# Mutating a nanobody against a Pedobacter isomerase

The target was an isomerase from Pedobacter cryoconitis, possibly just one domain of the full protein.

Target sequence: MQTIEESITQYGKAWSTKGLENIKMALKNCWTPVSTYVDTQNDMITGIDDLAAHINELHEQTPGNKLQQLSKVDHHHNSGRFSWEFTGPDGKKIPGMDFLEFNDQNQITSIVGFFGPFTDL

The site combined a helical stretch from His54 to Gln61, strand residues including Phe86, Ile94 and Phe115, and loops around Gln41, Pro63 and Asp90. The binder was a 116-residue nanobody, numbered here sequentially along the chain.

Starting nanobody: EVQLVESGGGLVQAGGSLRLSCAASGSTSNVRITGWYRQAPGKQRVVVASIIRDGAIFYSNSVKGRFTISRDNAKNTVYLQMNSLKPEDTAVYYCWLKLRSRDEYWGQGTQVTVSS

The predicted pose of the binder on its target:
């Protein structure tokens, strides 16, 4: 049984994988047919097929983008968080973080993503 | 929904410049990504430049350094400044955008013709 850390690694790989079927394969063991993805830029996306289509579309529309995990997964009670950095094709870096929930098989059941740095007080 | 109107196309000599504008109207508060595609005769439509909401920008290799995409959020308008134009830049240029809902919208296209 894979760990939640391994699931997040597979999830991150999906975002750096080209080709719709390859992306689906990268999500196969870490995502479910009912898992949901939402972030500050996107309304909710449900399931493997629709998330893979979204990722594939992003690569087509911003060729050369990169998404890199910057922290370990901090988790408790089947919830977690980790930070990441989006690098646009022009080299612009946008920090972000994900809140996630996962099941007892360590499959990710929801991601809520936040683009941008935390706002200072 | 969203309506897109391009302007600024035309005929120009090689080495010249044009500025394309794309005005968006309707439900534009939720734009995730916007930009420009072009379609040369007999070719498929390809992305030229795009900008995501947080400001990251893509340029195709064929236009990098010559074209500049920019956005005026107050006017709901995206621009493509095209400098050092070449005959191979001849195409119909389409404005497009995609909302957070993944709904996609296209302009009617504006012809750019670069003569040698």
């Amino acid at each position: 049984m894979q760990t939640i850390e391994e699931s997040i690694t597979q999830y991150g790989k999906a975002w750096s994988t080209k080709g719709l079927e390859n992306i689906k394969m990268a999500l196969k063991n870490c995502w479910t047919p009912v898992s949901t993805y939402v972030d500050t830029q996107n309304d909710m996306i449900t399931g493997i097929d629709d998330l893979a289509a979204h990722i594939n579309e992003l690569h087509e529309q911003t060729p050369g983008n990169k998404l890199q995990q910057l922290s370990k997964v901090d988790h408790h009670h089947n919830s977690g968080r980790f930070s990441w950095e989006f690098t646009g094709p022009d080299g612009k870096k946008i920090p972000g973080m994900d809140f996630l929930e996962f099941n007892d098989q360590n499959q990710i059941t929801s991601i809520v993503g936040f683009f941008g740095p935390f706002t200072d007080l | 929904e969203v309506q897109l109107v391009e302007s600024g196309g035309g005929l120009v000599q090689a080495g010249g410049s044009l500025r394309l504008s794309c005005a968006a109207s309707g439900s534009t508060s939720n734009v995730r990504i916007t930009g420009w595609y072009r379609q040369a005769p007999g070719k498929q439509r390809v992305v030229v430049a795009s900008i995501i909401r947080d400001g990251a920008i893509f340029y195709s290799n064929s236009v990098k350094g010559r074209f500049t995409i920019s956005r005026d959020n107050a006017k709901n308008t995206v621009y493509l400044q095209m400098n050092s134009l070449k005959p191979e830049d001849t195409a119909v240029y389409y404005c497009w955008l995609k909302l957070r809902s993944r709904d996609e919208y296209w302009g009617q296209g504006t012809q750019v013709t670069v003569s040698s």

All structures were predicted, and effects on binding were computed from those models rather than measured.

## F58Y

The first mutant, F58Y in CDR2, was predicted to bind better than the starting nanobody and became the current lead. The start had no reliable docking arrangement, whereas Tyr58 rested against the target's Thr62, Pro63 and Pro89. Aromatic rings pair well with proline, but phenylalanine has a ring too, and the contacts did not reveal why the added hydroxyl helped.

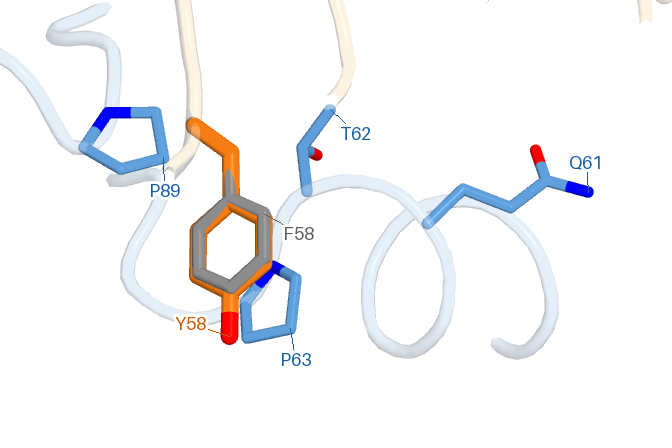
F58Y beside target Thr62, Pro63 and Pro89, with the old side chain gray, the new one orange and target residues blue. In every panel, a dashed line is a polar contact in that particular model; only those that persist from model to model count as bonds in the text.

## I57M, Y58L and R100P

Combining I57M and Y58L in CDR2 with R100P in CDR3 was expected to reduce affinity sharply. The model could no longer place the nanobody with confidence. In the current lead, Ile57 hydrogen-bonded through its backbone to target Asp90, while Arg100 made a salt bridge and a backbone hydrogen bond with target Asp43. Proline offers neither a charge nor a backbone NH, and leucine lacks Tyr58's ring, so several causes were plausible.

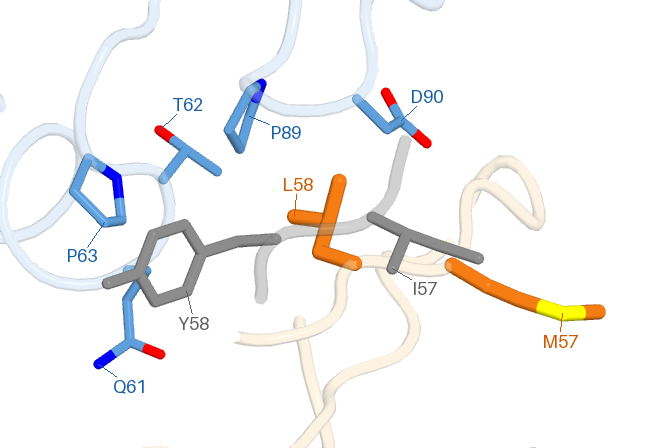
Y58L and I57M near target Thr62, Pro63, Pro89 and Asp90.

## D54Q

D54Q, in CDR2, came out ahead in the prediction and was carried forward. Asp54 had hydrogen-bonded to target Gln41 while lying against Ile94 and Phe115. Gln54 touched the same residues without that bond. Removing a negative charge from such nonpolar surroundings probably outweighed the loss.

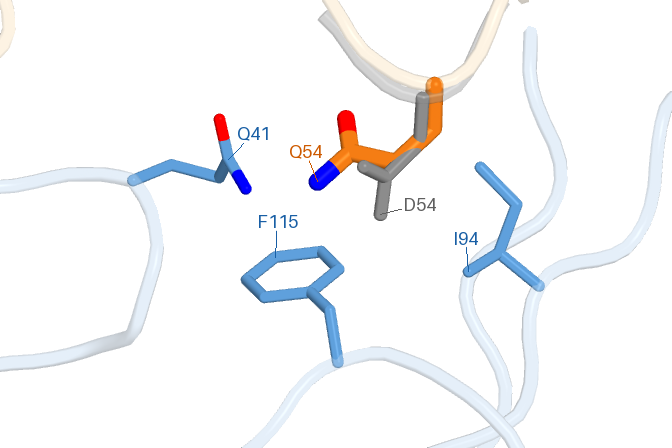
D54Q among target Gln41, Ile94 and Phe115.

## Q54S, I57N and R100N

The mutant carrying Q54S, I57N and R100N fell far behind the current lead in the prediction. No dependable binding mode emerged. Serine would offer less surface to target Ile94 and Phe115, and Asn100 could not replace the arginine's salt bridge to target Asp43, though neither effect was isolated.

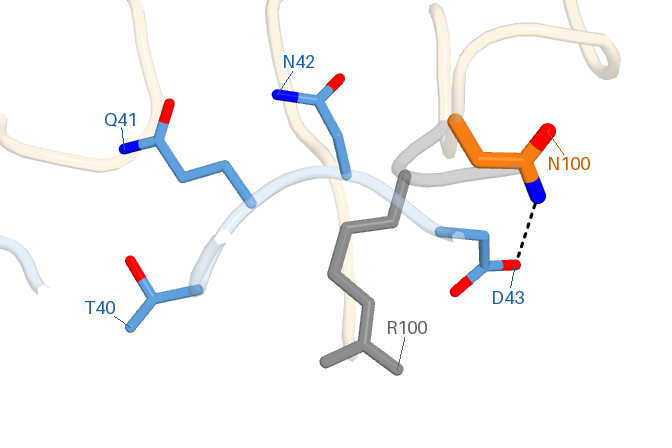
R100N beside the target loop from Thr40 to Asp43.

## Y58K

Y58K was predicted to destabilize the complex severely. Tyr58 had covered the target's Pro63 and Pro89, and with lysine the nanobody's placement became uncertain. A flexible, charged chain was probably a poor substitute for a flat ring against prolines.

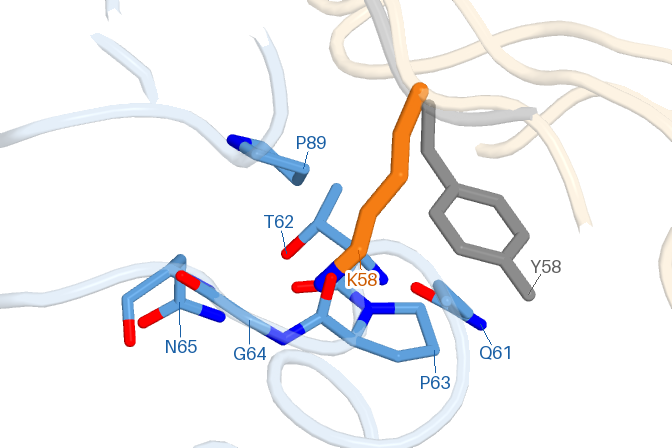
Y58K, laid onto the earlier design's pose, near target Thr62, Pro63 and Pro89.

## A56E

With A56E in CDR2, the nanobody was predicted to bind much worse. Ala56 had sat against target Lys92, so glutamate might have seemed a natural partner, yet the mutant found no convincing pose. The larger side chain may have been crowded, or repelled by nearby target Asp90.

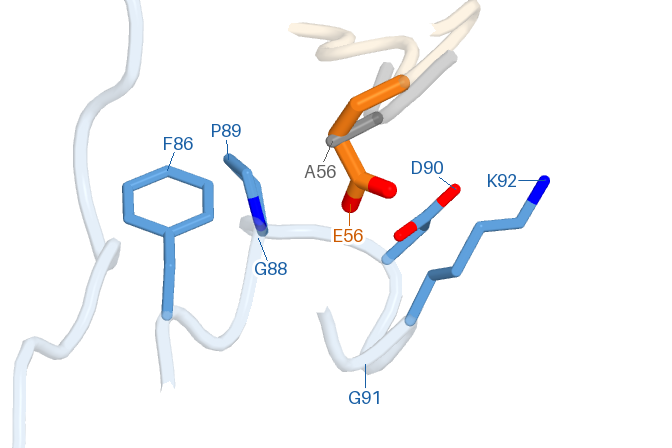
A56E near target Phe86, Asp90 and Lys92.

## Y58N

Y58N was expected to reduce affinity, and Tyr58 stayed. Asn58 still reached target Pro63 and Pro89, but presumably covered them less well. Elsewhere, binder Arg32 gained a salt bridge to target Glu57, while binder Ser50 lost its hydrogen bond to the backbone of target Gln61 and binder Arg102 left target Ile45.

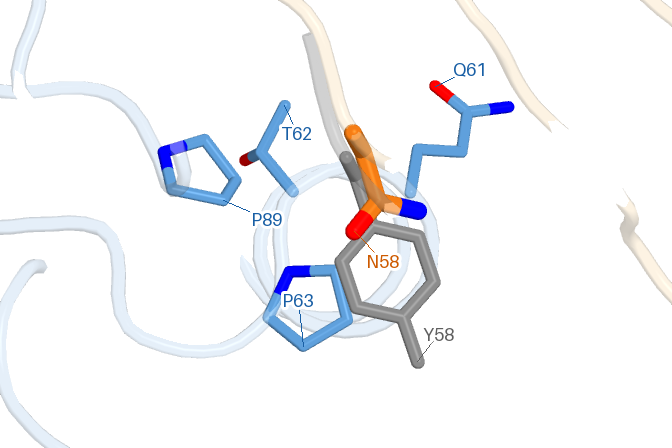
Y58N beside target Thr62, Pro63 and Pro89.

## G55D, R100H and R102G

Together, G55D in CDR2 and R100H and R102G in CDR3 were predicted to destabilize the complex greatly. The docking was no longer trustworthy. Gly55 had only grazed target Asp90 and Lys92, but the arginines had engaged target Asp43 and Ile45. Adding an acid while removing both arginines probably suited this acidic site poorly.

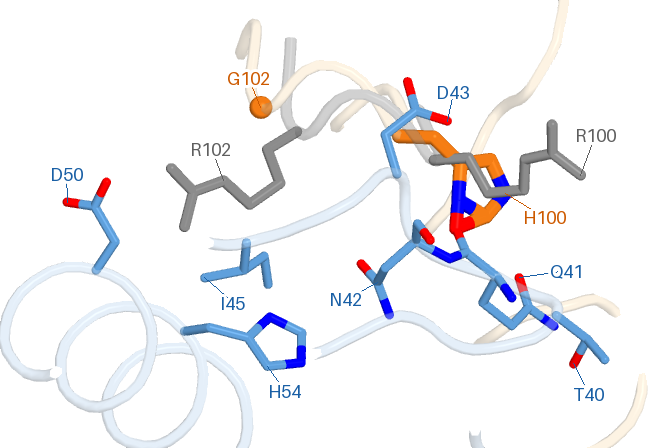
R100H and R102G near target Gln41, Asp43, Ile45 and His54.

## A56N and I57K

The CDR2 pair A56N and I57K came out behind the current lead in the prediction. Where Ala56 had simply touched target Lys92, Asn56 hydrogen-bonded to its backbone and to Asp90, and met Phe86 and Gly88. Lys57 preserved the backbone bonds to target Asp90. The extra contacts did not explain the setback, although burying polar groups can cost more than their bonds repay.

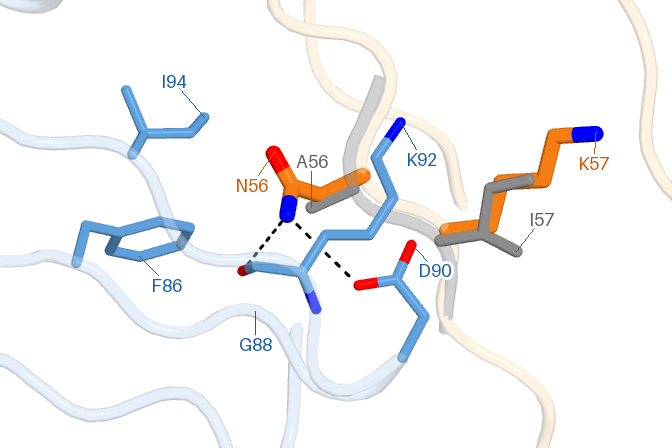
A56N and I57K near target Phe86, Gly88, Asp90 and Lys92.

## T28V and E104K

T28V in CDR1 with E104K in CDR3 was expected to enhance affinity, making this mutant the current lead. Position 28 had no lasting contact with the target before or after. Glu104 had none either, but Lys104 formed a salt bridge with target Glu57 on the helix. That charge reversal was the likelier contributor, though it was never tested alone.

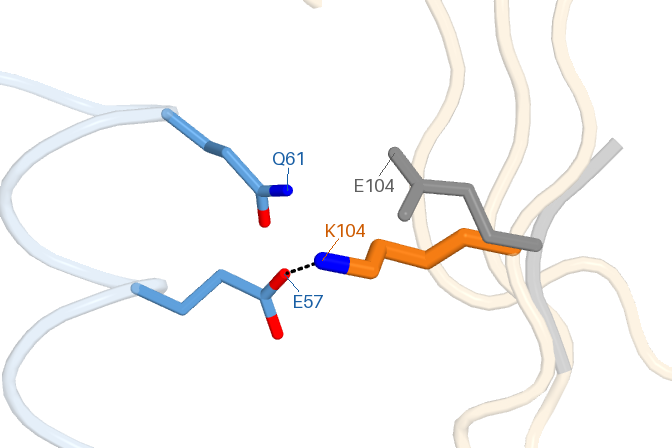
E104K beside target Glu57 and Gln61.

## R102G

On its own, R102G was predicted to bind worse and was dropped. Arg102 had leaned on target Ile45, a contact glycine could not sustain. Arginine's long hydrocarbon stem probably supplied useful packing, and glycine may also have loosened CDR3.

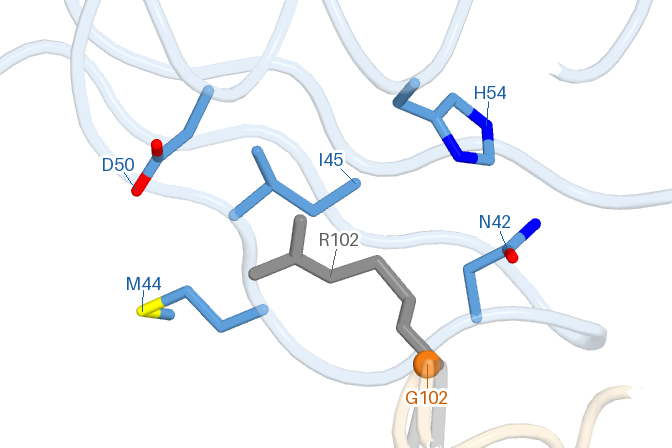
R102G near target Met44, Ile45 and His54.

## I52M and Q54I

Two CDR2 mutations, I52M and Q54I, were predicted to stabilize the complex, and both were kept. Met52 retained the contact with target Phe86 and extended to Thr62. Ile54 added Phe86 to its existing target neighbors, Gln41, Ile94 and Phe115. Binder Ala56 also shifted from target Lys92 to Phe86. The pair seemed to fill this hydrophobic patch more completely.

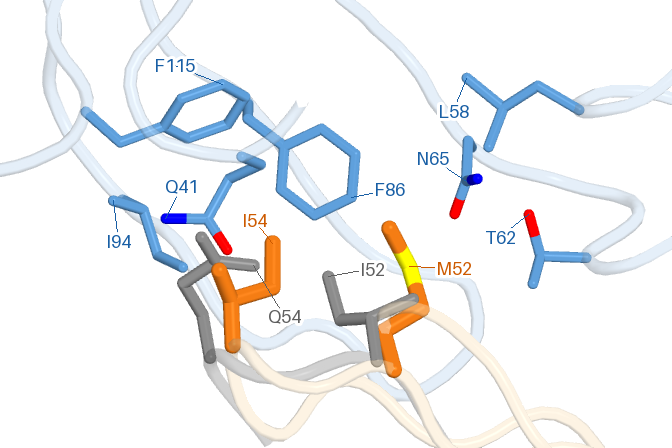
Q54I and I52M among target Gln41, Thr62, Phe86, Ile94 and Phe115.

## S50T and I57P

Pairing S50T with I57P in CDR2 left the mutant far behind in the prediction. Thr50 maintained serine's hydrogen bond to the backbone of target Gln61. Pro57 still touched target Asp90 but lost the backbone hydrogen bonds to it. Proline's missing NH made it the stronger suspect, although threonine could have contributed.

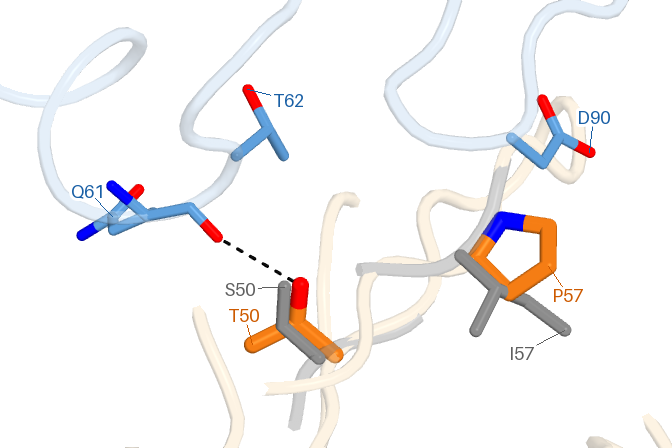
I57P and S50T near target Gln61, Thr62 and Asp90.

## I33L and I57Y

I33L in CDR1, combined with I57Y, was expected to reduce affinity, so neither was adopted. Leu33 touched target Gln61 as well as Thr62, and Tyr57 kept the backbone bonds to target Asp90. Binder Ala56 lost contact with target Phe86, hinting at a poorer CDR2 fit, but the cause remained unclear.

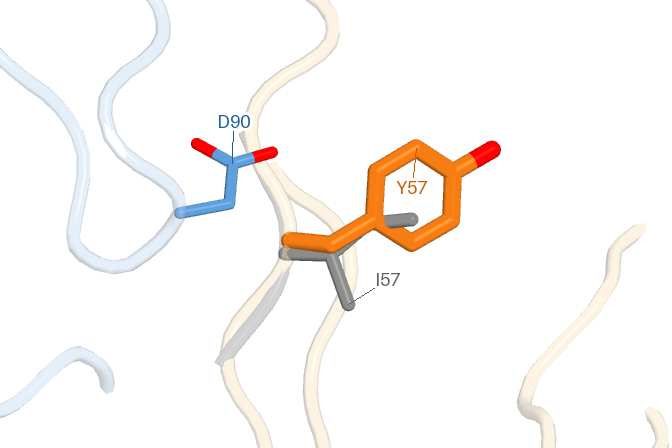
I57Y beside target Asp90.

## R53F and S101R

The mutant with R53F in CDR2 and S101R in CDR3 was predicted to bind far worse. Phe53, like the arginine before it, only brushed target Gln41. Arg101 made fuller contact with target Asp43 than serine had, but no salt bridge. Binder Ile33, Ala56 and Arg102 lost contact with target Thr62, Phe86 and His54, respectively, suggesting a wider shift that neither local change explained.

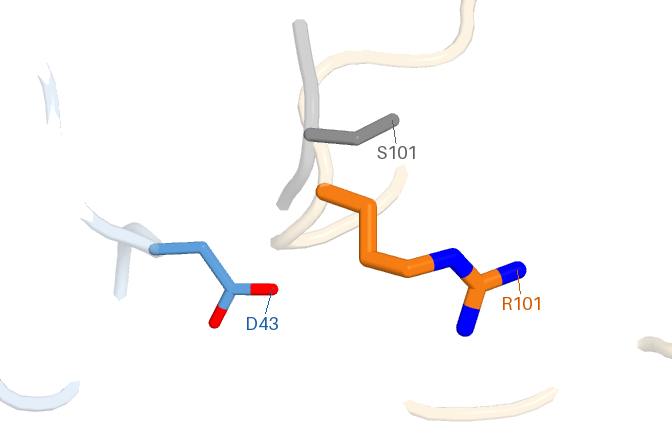
S101R beside target Asp43.

## R32M, W96L and S101T

R32M in CDR1, with W96L and S101T in CDR3, came out ahead in the prediction and became the current lead. Met32 stayed against target Gln41 but gave up the arginine's hydrogen bond to Asn42. Leu96 took over tryptophan's contact with target Gln61, and Thr101 remained marginal to target Asp43.

Nearby, binder Lys98 gained packing against target Gln61, Arg100 against target Asn42, and Arg102 hydrogen-bonded to the backbone of target Asp43. Binder Ile57 lost its bond to the backbone of target Asp90 but still bonded to that residue's side chain. CDR3 may have settled closer, though no single mutation could be credited.

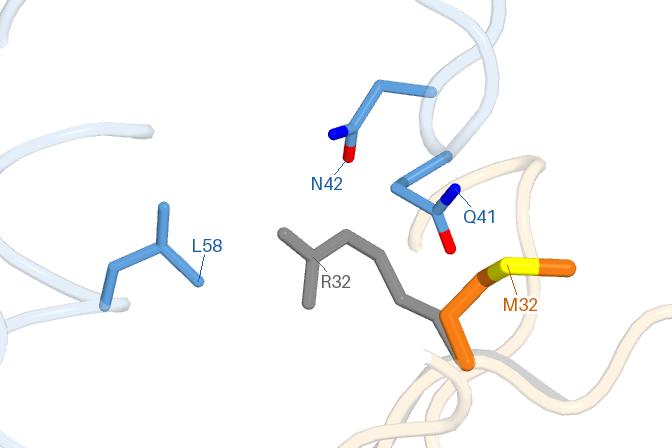
R32M near target Gln41, Asn42 and Leu58.

## The resulting nanobody

That mutant was the best overall, with a confidently modelled interface and far better predicted binding than the start. It carried T28V, R32M, I52M, D54I, F58Y, W96L, S101T and E104K.

Final nanobody: EVQLVESGGGLVQAGGSLRLSCAASGSVSNVMITGWYRQAPGKQRVVVASIMRIGAIYYSNSVKGRFTISRDNAKNTVYLQMNSLKPEDTAVYYCLLKLRTRDKYWGQGTQVTVSS

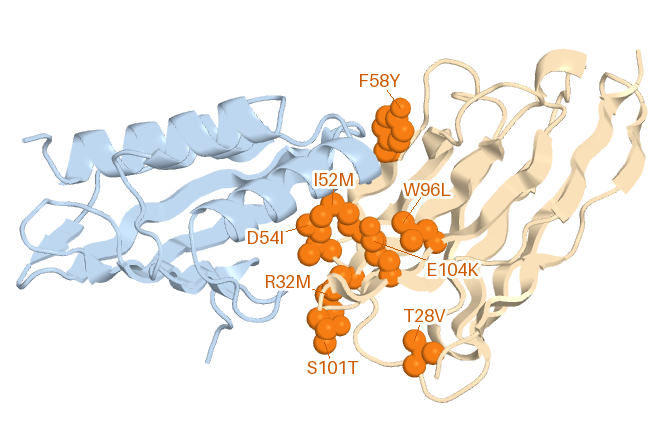
The whole final complex, with the target pale blue, the binder pale orange and side chains that differ from the start as orange spheres.

## What this target wants from a binder

The predictions favored hydrophobic CDR2 side chains, Met52 and Ile54, over the target patch formed by Phe86, Ile94 and Phe115. They also favored a small residue at binder position 56, a backbone at 57 able to hydrogen-bond to target Asp90, and tyrosine at 58 against target Pro63 and Pro89.

In CDR3, the models preferred long, positive side chains: Arg100 for target Asp43, Lys98 and Lys104 for target Glu57, and Arg102 along target Ile45. Binder Tyr37 and Ser50 added hydrogen bonds to target Glu60 and the Gln61 backbone.

The predictions argued against acids at binder positions 54 and 56, replacing Tyr58, and trimming Arg102 to glycine. Proline at 57 and substitutions of Arg100 also looked unfavorable, though they appeared only alongside other mutations.